The target was the DUF2187 domain-containing protein from Tetragenococcus halophilus.

Target sequence: MIQEKIHVGGLNFDKPKPTVSKKKGIKLGDICRAKSEMFSGWLRCEVVKLYQNAAMVKIIACRNPQDDVVQHELDDVAIVRIRDLTVLKEVS

Starting minibinder sequence: GHHEHTKYRQVIMKKKDKSIRIRVRLAGLTITITFTYDPKTDSVTPIVEDGNRNITVDASPIPLDNEPVAINARIRVRQ

Co-folded model of the target and the binder:
């Protein structure tokens, strides 16, 4: 992953945010709504690890109860694309 | 009506390993699947060992970082 240093003018150039996704500002611990091709409905989840293009999330609840089986098969942990995450609350 | 059994797996592999093999129990079967990752196309190809035409595996990769890739897999058995 390339560091966020020398950027186009107007971008962040102070301290990098190593635990924050540059694409959506998603942070460790954020509560998110997620989509995944493995689930029929939306997931409510907590971000527990960030990668360059994805996040590992702990599934808190499935919107569609039929997805509870999938959640169980994955031991409540899923990897989802960052573009498929939406922060429900911004932690201050 | 026919019955379809589905199981989901998410597997992490390193791109340098080129392939990963898993075993899944579904519908009374033990299914062995080899996923081969092609770094040129960023694609994953599932192959069912001793494949049965009633077994379908769909797989898609999620690049994590430079080396690790997650594979989302759906395994279906139609009876």

All structures and binding outcomes described here were computed rather than measured.

The first design carried Ser60Gly in binder strand 5, where the serine had hydrogen-bonded to target Glu37. This swap was predicted to weaken binding and was discarded. Glycine only grazed Glu37, and although binder Ile62 gained contact with target Ile79, the missing hydroxyl or a looser backbone probably cost more.

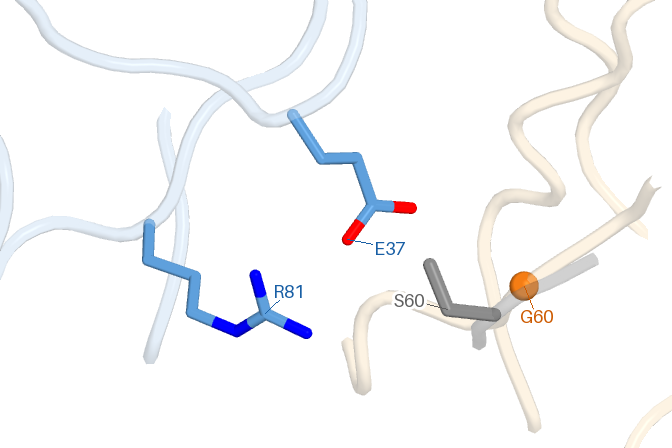
Ser60Gly near target Glu37 and Arg81, with the old side chain gray, the new one orange and target residues blue. Dashes in these pictures mark polar contacts in a single prediction; the text goes by what most predictions agree on, which may be fewer bonds.

Asp65Ile replaced a strand 5 residue that lay against target Tyr51 and hydrogen-bonded to the backbone of Gln52. The variant was expected to lose much of its affinity and was dropped. It could not be placed reliably on the target, leaving the cause uncertain; a branched hydrophobic side chain may have disfavored the local backbone shape.

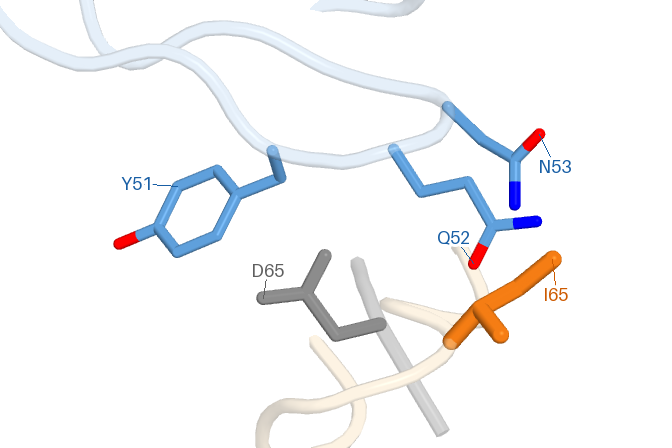
Asp65Ile, laid onto the earlier design's pose, with target Tyr51, Gln52 and Asn53.

Pro39Glu altered a binder loop residue that had no persistent contact with the target. The computed effect on binding was favorable, and this design became the parent sequence. The glutamate made no lasting contact either, so the interface offered no explanation.

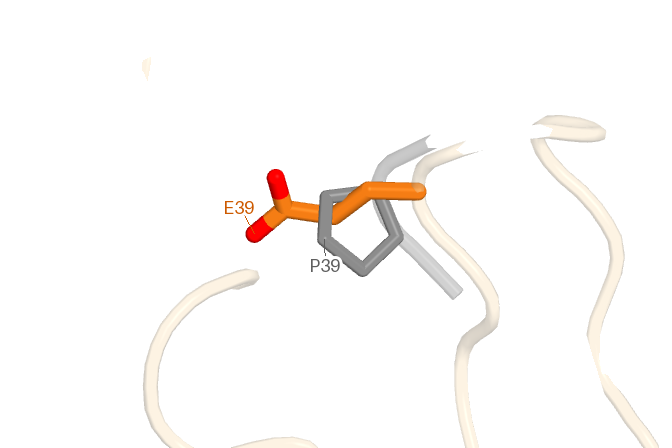
Pro39Glu, with no target residue near enough to be drawn.

Gln10Ala shortened a strand 1 side chain that rested on target Ala78 and Ile79 and hydrogen-bonded to the Ile79 backbone. After this swap, modelled affinity fell below that of the parent sequence, which was retained. Alanine lost hold of the target and the binder shifted, separating its Leu64 from Ile79 and breaking the hydrogen bond from its Asn72 to target Glu37. The glutamine amide thus appeared to anchor the pose.

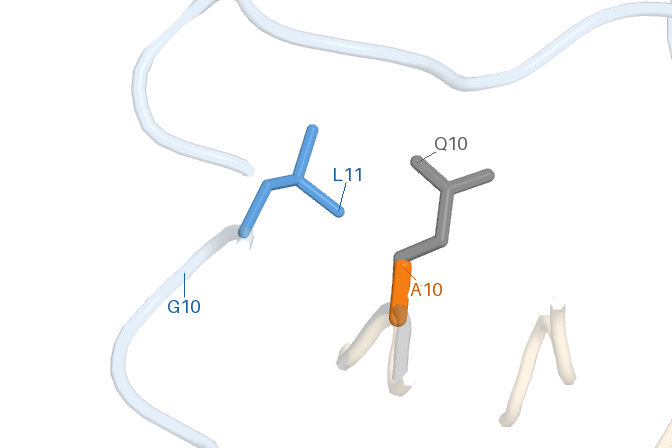
Gln10Ala, with the old binder laid onto the new pose, near target Gly10 and Leu11.

Pro68Glu changed a strand 6 residue with no consistent target contact. The variant was predicted to bind better and became the parent sequence. Glutamate merely brushed target Lys17 and Tyr51, while binder Leu64 left target Ile79 and binder Asp65 lost its contacts with Tyr51 and Gln52. These changes did not explain the gain. Removing proline, which lacks a backbone NH, may have let the strand form more regularly.

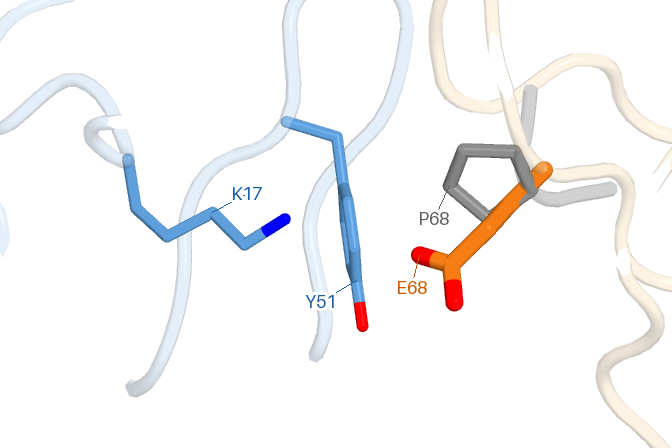
Pro68Glu, with the old binder laid onto the new pose, beside target Lys17 and Tyr51.

Ile62Tyr enlarged a strand 5 residue that sat against target Ile79 and Arg81. Adding it was expected to make binding much weaker, and it was not kept. Tyrosine preserved both contacts, reached target Glu37 and hydrogen-bonded to Arg81, and binder Lys7 met target Glu73. However, the hydrogen bonds from binder Ser60 to Glu37 and from the binder Pro61 backbone to Arg81 disappeared, suggesting that the ring crowded out its neighbors' interactions.

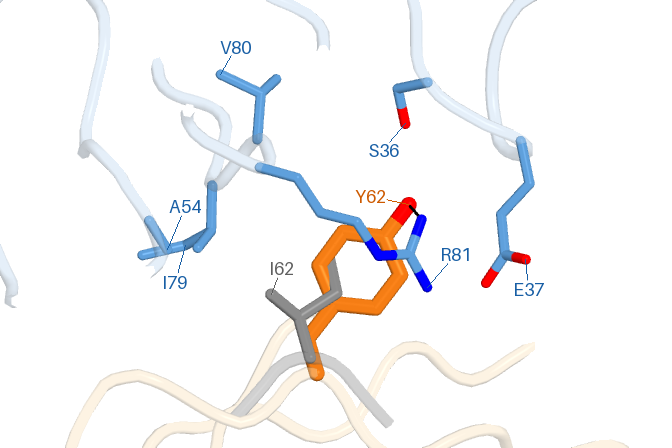
Ile62Tyr among target Ser36, Glu37, Ala54, Ile79, Val80 and Arg81.

Tyr8Trp exchanged a strand 1 aromatic that contacted target Met38 and Val70 and hydrogen-bonded through its backbone to Glu73. The variant was predicted to gain affinity and became the parent sequence. Tryptophan kept these interactions and extended to Glu37, while binder Lys7 and Asn72 settled against target Glu73 and Glu37, respectively. The broader ring probably covered more of the nonpolar patch between the target's loop and helix.

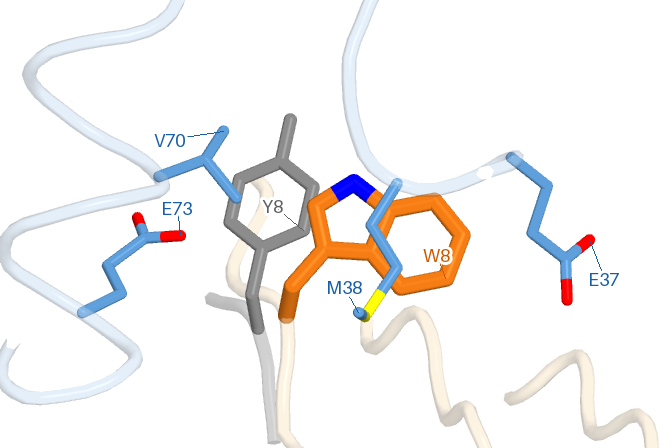
Tyr8Trp with target Glu37, Met38, Val70 and Glu73.

Gln10Val replaced the glutamine, which now touched target Met38, Ala78 and Ile79 and still hydrogen-bonded to the Ile79 backbone. The modelled effect was unfavorable, and the swap was set aside. Valine contacted Met38, Leu74 and Ile79, but nonpolar packing apparently could not replace the hydrogen bond.

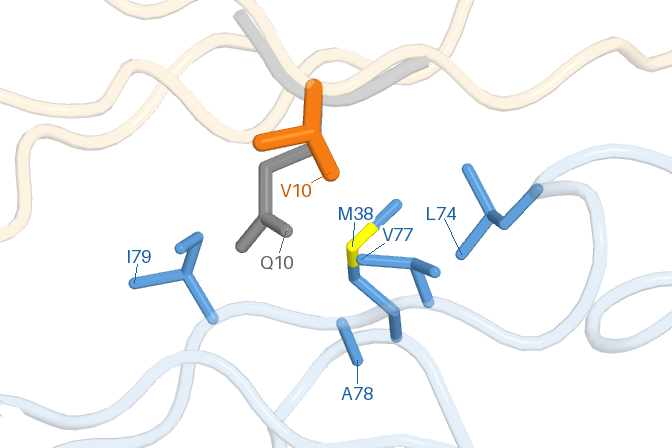
Gln10Val with target Met38, Leu74, Val77, Ala78 and Ile79.

Pro63Val altered a strand 5 residue that only skimmed target Asn53 and Ala54. Afterwards, computed affinity was on a par with the parent sequence, which stayed unchanged. Valine was equally peripheral, suggesting that this side chain contributed little.

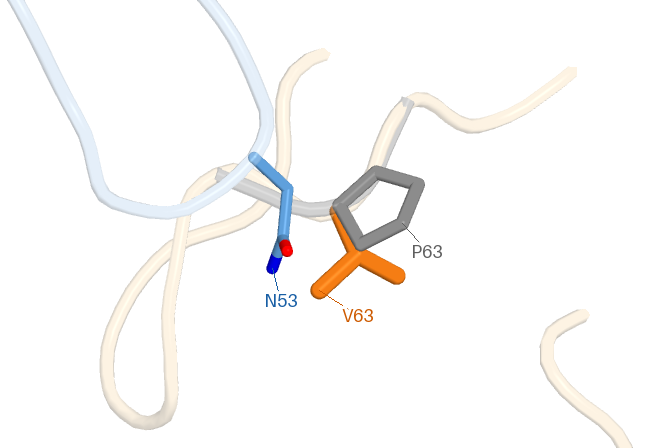
Pro63Val beside target Asn53.

Leu64Ala trimmed a strand 5 residue that leaned on target Tyr51 and formed backbone-to-backbone hydrogen bonds with Gln52 and Asn53. The variant was predicted to bind about equally and was not adopted. Alanine retained all these interactions, binder Ile12 reached Tyr51, and binder Glu67 formed a salt bridge with target Lys17. The position probably worked mainly through its backbone, although the added contacts could have masked a loss.

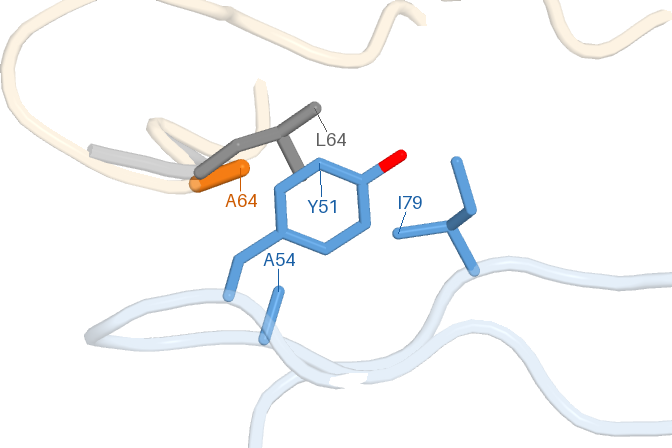
Leu64Ala with target Tyr51, Ala54 and Ile79.

Lys7His changed a strand 1 residue that lay along target Glu73. Adding it made little difference to predicted binding, so lysine remained. Histidine hydrogen-bonded to Glu73, apparently trading one modest interaction with the acid for another.

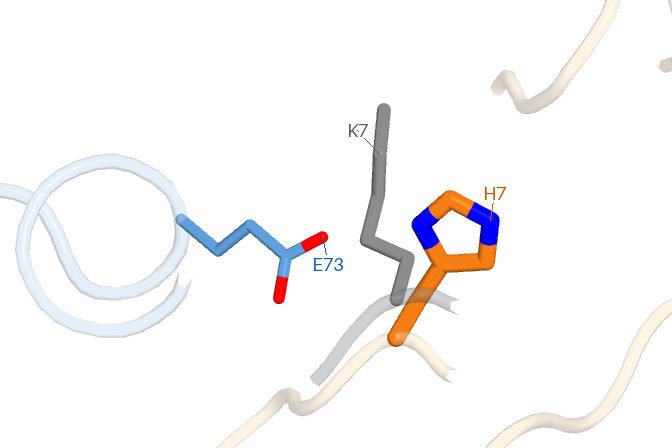
Lys7His beside target Glu73.

Pro63Ala replaced the proline at the fringe of target Asn53 and Ala54. The variant was expected to keep roughly the affinity of the parent sequence and was not carried forward. Alanine made the same faint contacts, implying that the proline ring was dispensable.

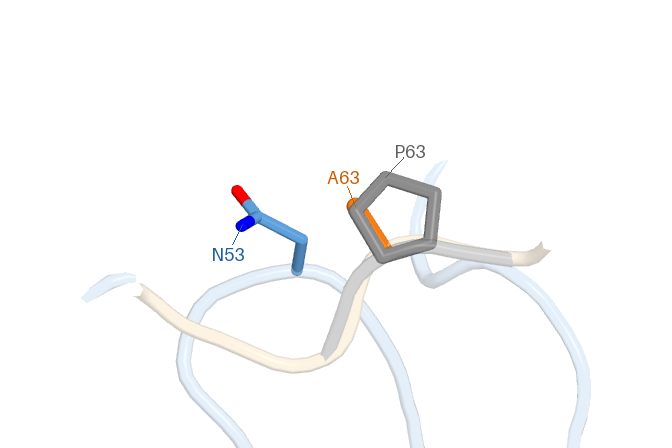
Pro63Ala beside target Asn53.

Asn66Ser altered a binder loop residue in marginal contact with target Gln52. The computed effect was neutral, and asparagine was retained. Serine also just grazed Gln52, so neither polar side chain seemed to add much.

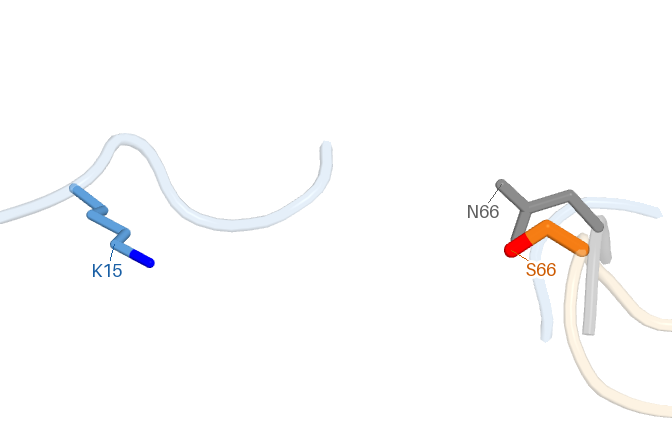
Asn66Ser near target Lys15.

Gln10Trp replaced the glutamine that touched target Met38 and Ala78 and bonded to the Ile79 backbone. After this swap, the binder showed a predicted loss of affinity, and the parent sequence stood. Tryptophan contacted target Met56, Leu74, Val77 and Ile79, hydrogen-bonding instead to the Val77 backbone. Binder Trp8 lost its hydrogen bond to target Glu73, binder Asn72 its bond to Glu37, and binder Ile12 its contact with Ile79. The bulk probably disturbed these neighbors, and like alanine and valine, tryptophan failed to reproduce the bond to Ile79.

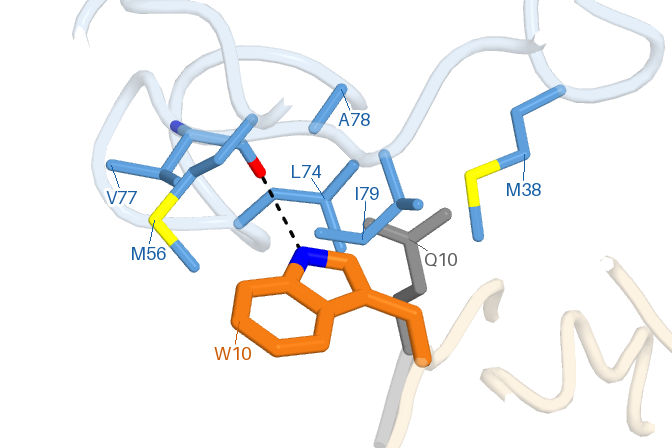
Gln10Trp with target Met38, Met56, Leu74, Val77, Ala78 and Ile79.

Glu68Arg reversed the charge of a strand 6 residue that lightly touched target Tyr51. The variant was modelled to bind about as well and was not kept. Arginine rested on Tyr51 but approached the positive target Lys17, so packing and repulsion may have cancelled. This tolerance suggested that the earlier gain here owed more to removing proline than to adding an acid.

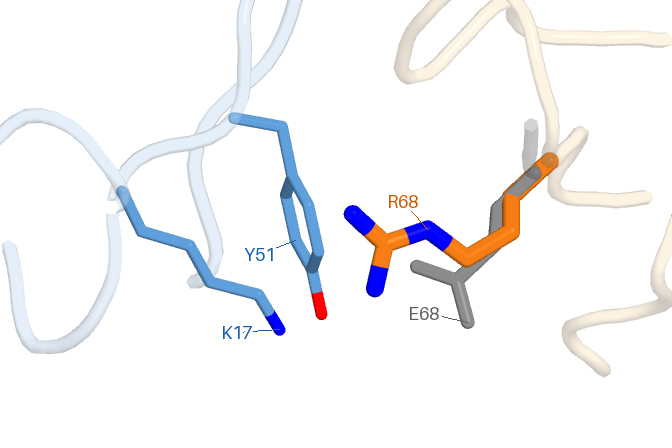
Glu68Arg with target Lys17 and Tyr51.

Asn72Ser shortened a strand 6 residue that contacted target Glu37 and Met38 and hydrogen-bonded to Glu37. Adding it left predicted binding about the same, and it was not adopted. Serine kept only the Met38 contact, and binder Gln10 drew away from target Ala78. The lost hydrogen bond therefore seemed expendable, perhaps because binder Ser60 still engaged Glu37.

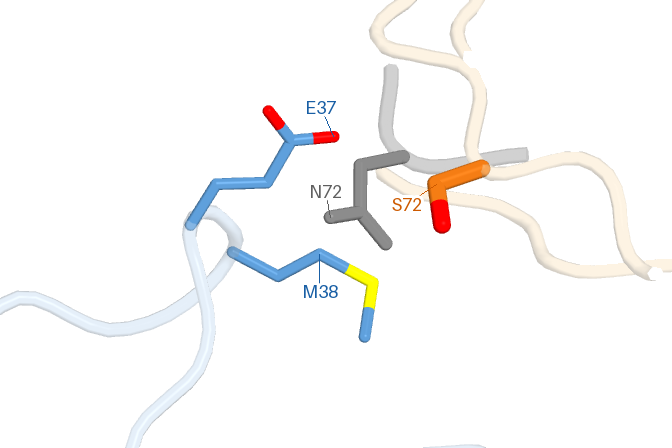
Asn72Ser with target Glu37 and Met38.

Pro63Lys put a long, charged side chain where proline had skimmed target Asn53 and Ala54. The variant was expected to have similar affinity, and the parent sequence was retained. Lysine, like valine and alanine, made only glancing contact, consistent with a position largely outside the interface.

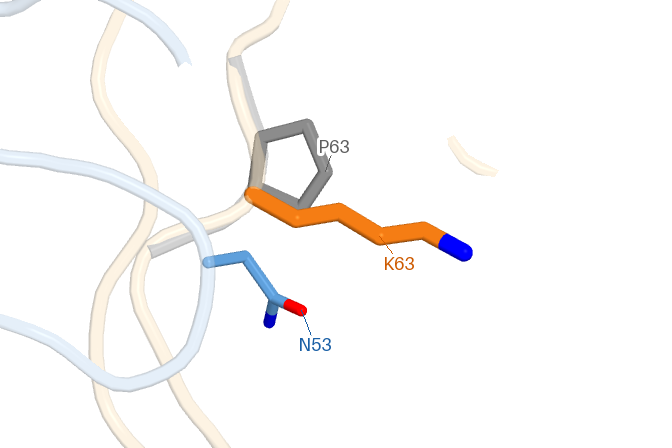
Pro63Lys beside target Asn53.

The best design carried Tyr8Trp/Pro39Glu/Pro68Glu. It had a confidently modelled interface and was predicted to bind far better than the starting minibinder.

Final sequence: GHHEHTKWRQVIMKKKDKSIRIRVRLAGLTITITFTYDEKTDSVTPIVEDGNRNITVDASPIPLDNEEVAINARIRVRQ

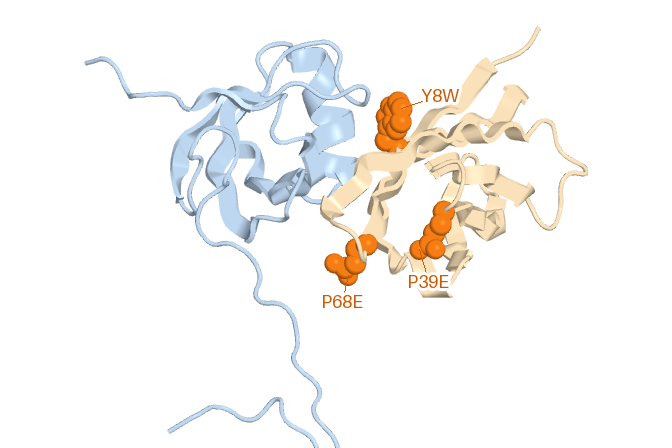
The final complex, with the target pale blue, the binder pale orange and side chains differing from the start shown as orange spheres.

Overall, the predictions favored a large aromatic at binder position 8, covering target Met38 and Val70, and glutamine at position 10, hydrogen-bonded to the target Ile79 backbone. Binder Ile12 and Ala70 also lay against Ile79 but were not varied. Along strand 5, the models favored serine at 60 for target Glu37, isoleucine over tyrosine at 62 beside Arg81, and intact backbone hydrogen bonds from 61 to Arg81 and from 64 to Gln52 and Asn53. Glutamate was preferred to proline at 39 and 68, probably for indirect reasons, while binder positions 7, 63, 64, 66 and 72 tolerated the swaps tested. The changes to avoid, by prediction, were glycine at 60, nonpolar replacements for Gln10, and above all tyrosine at 62 or isoleucine in place of Asp65.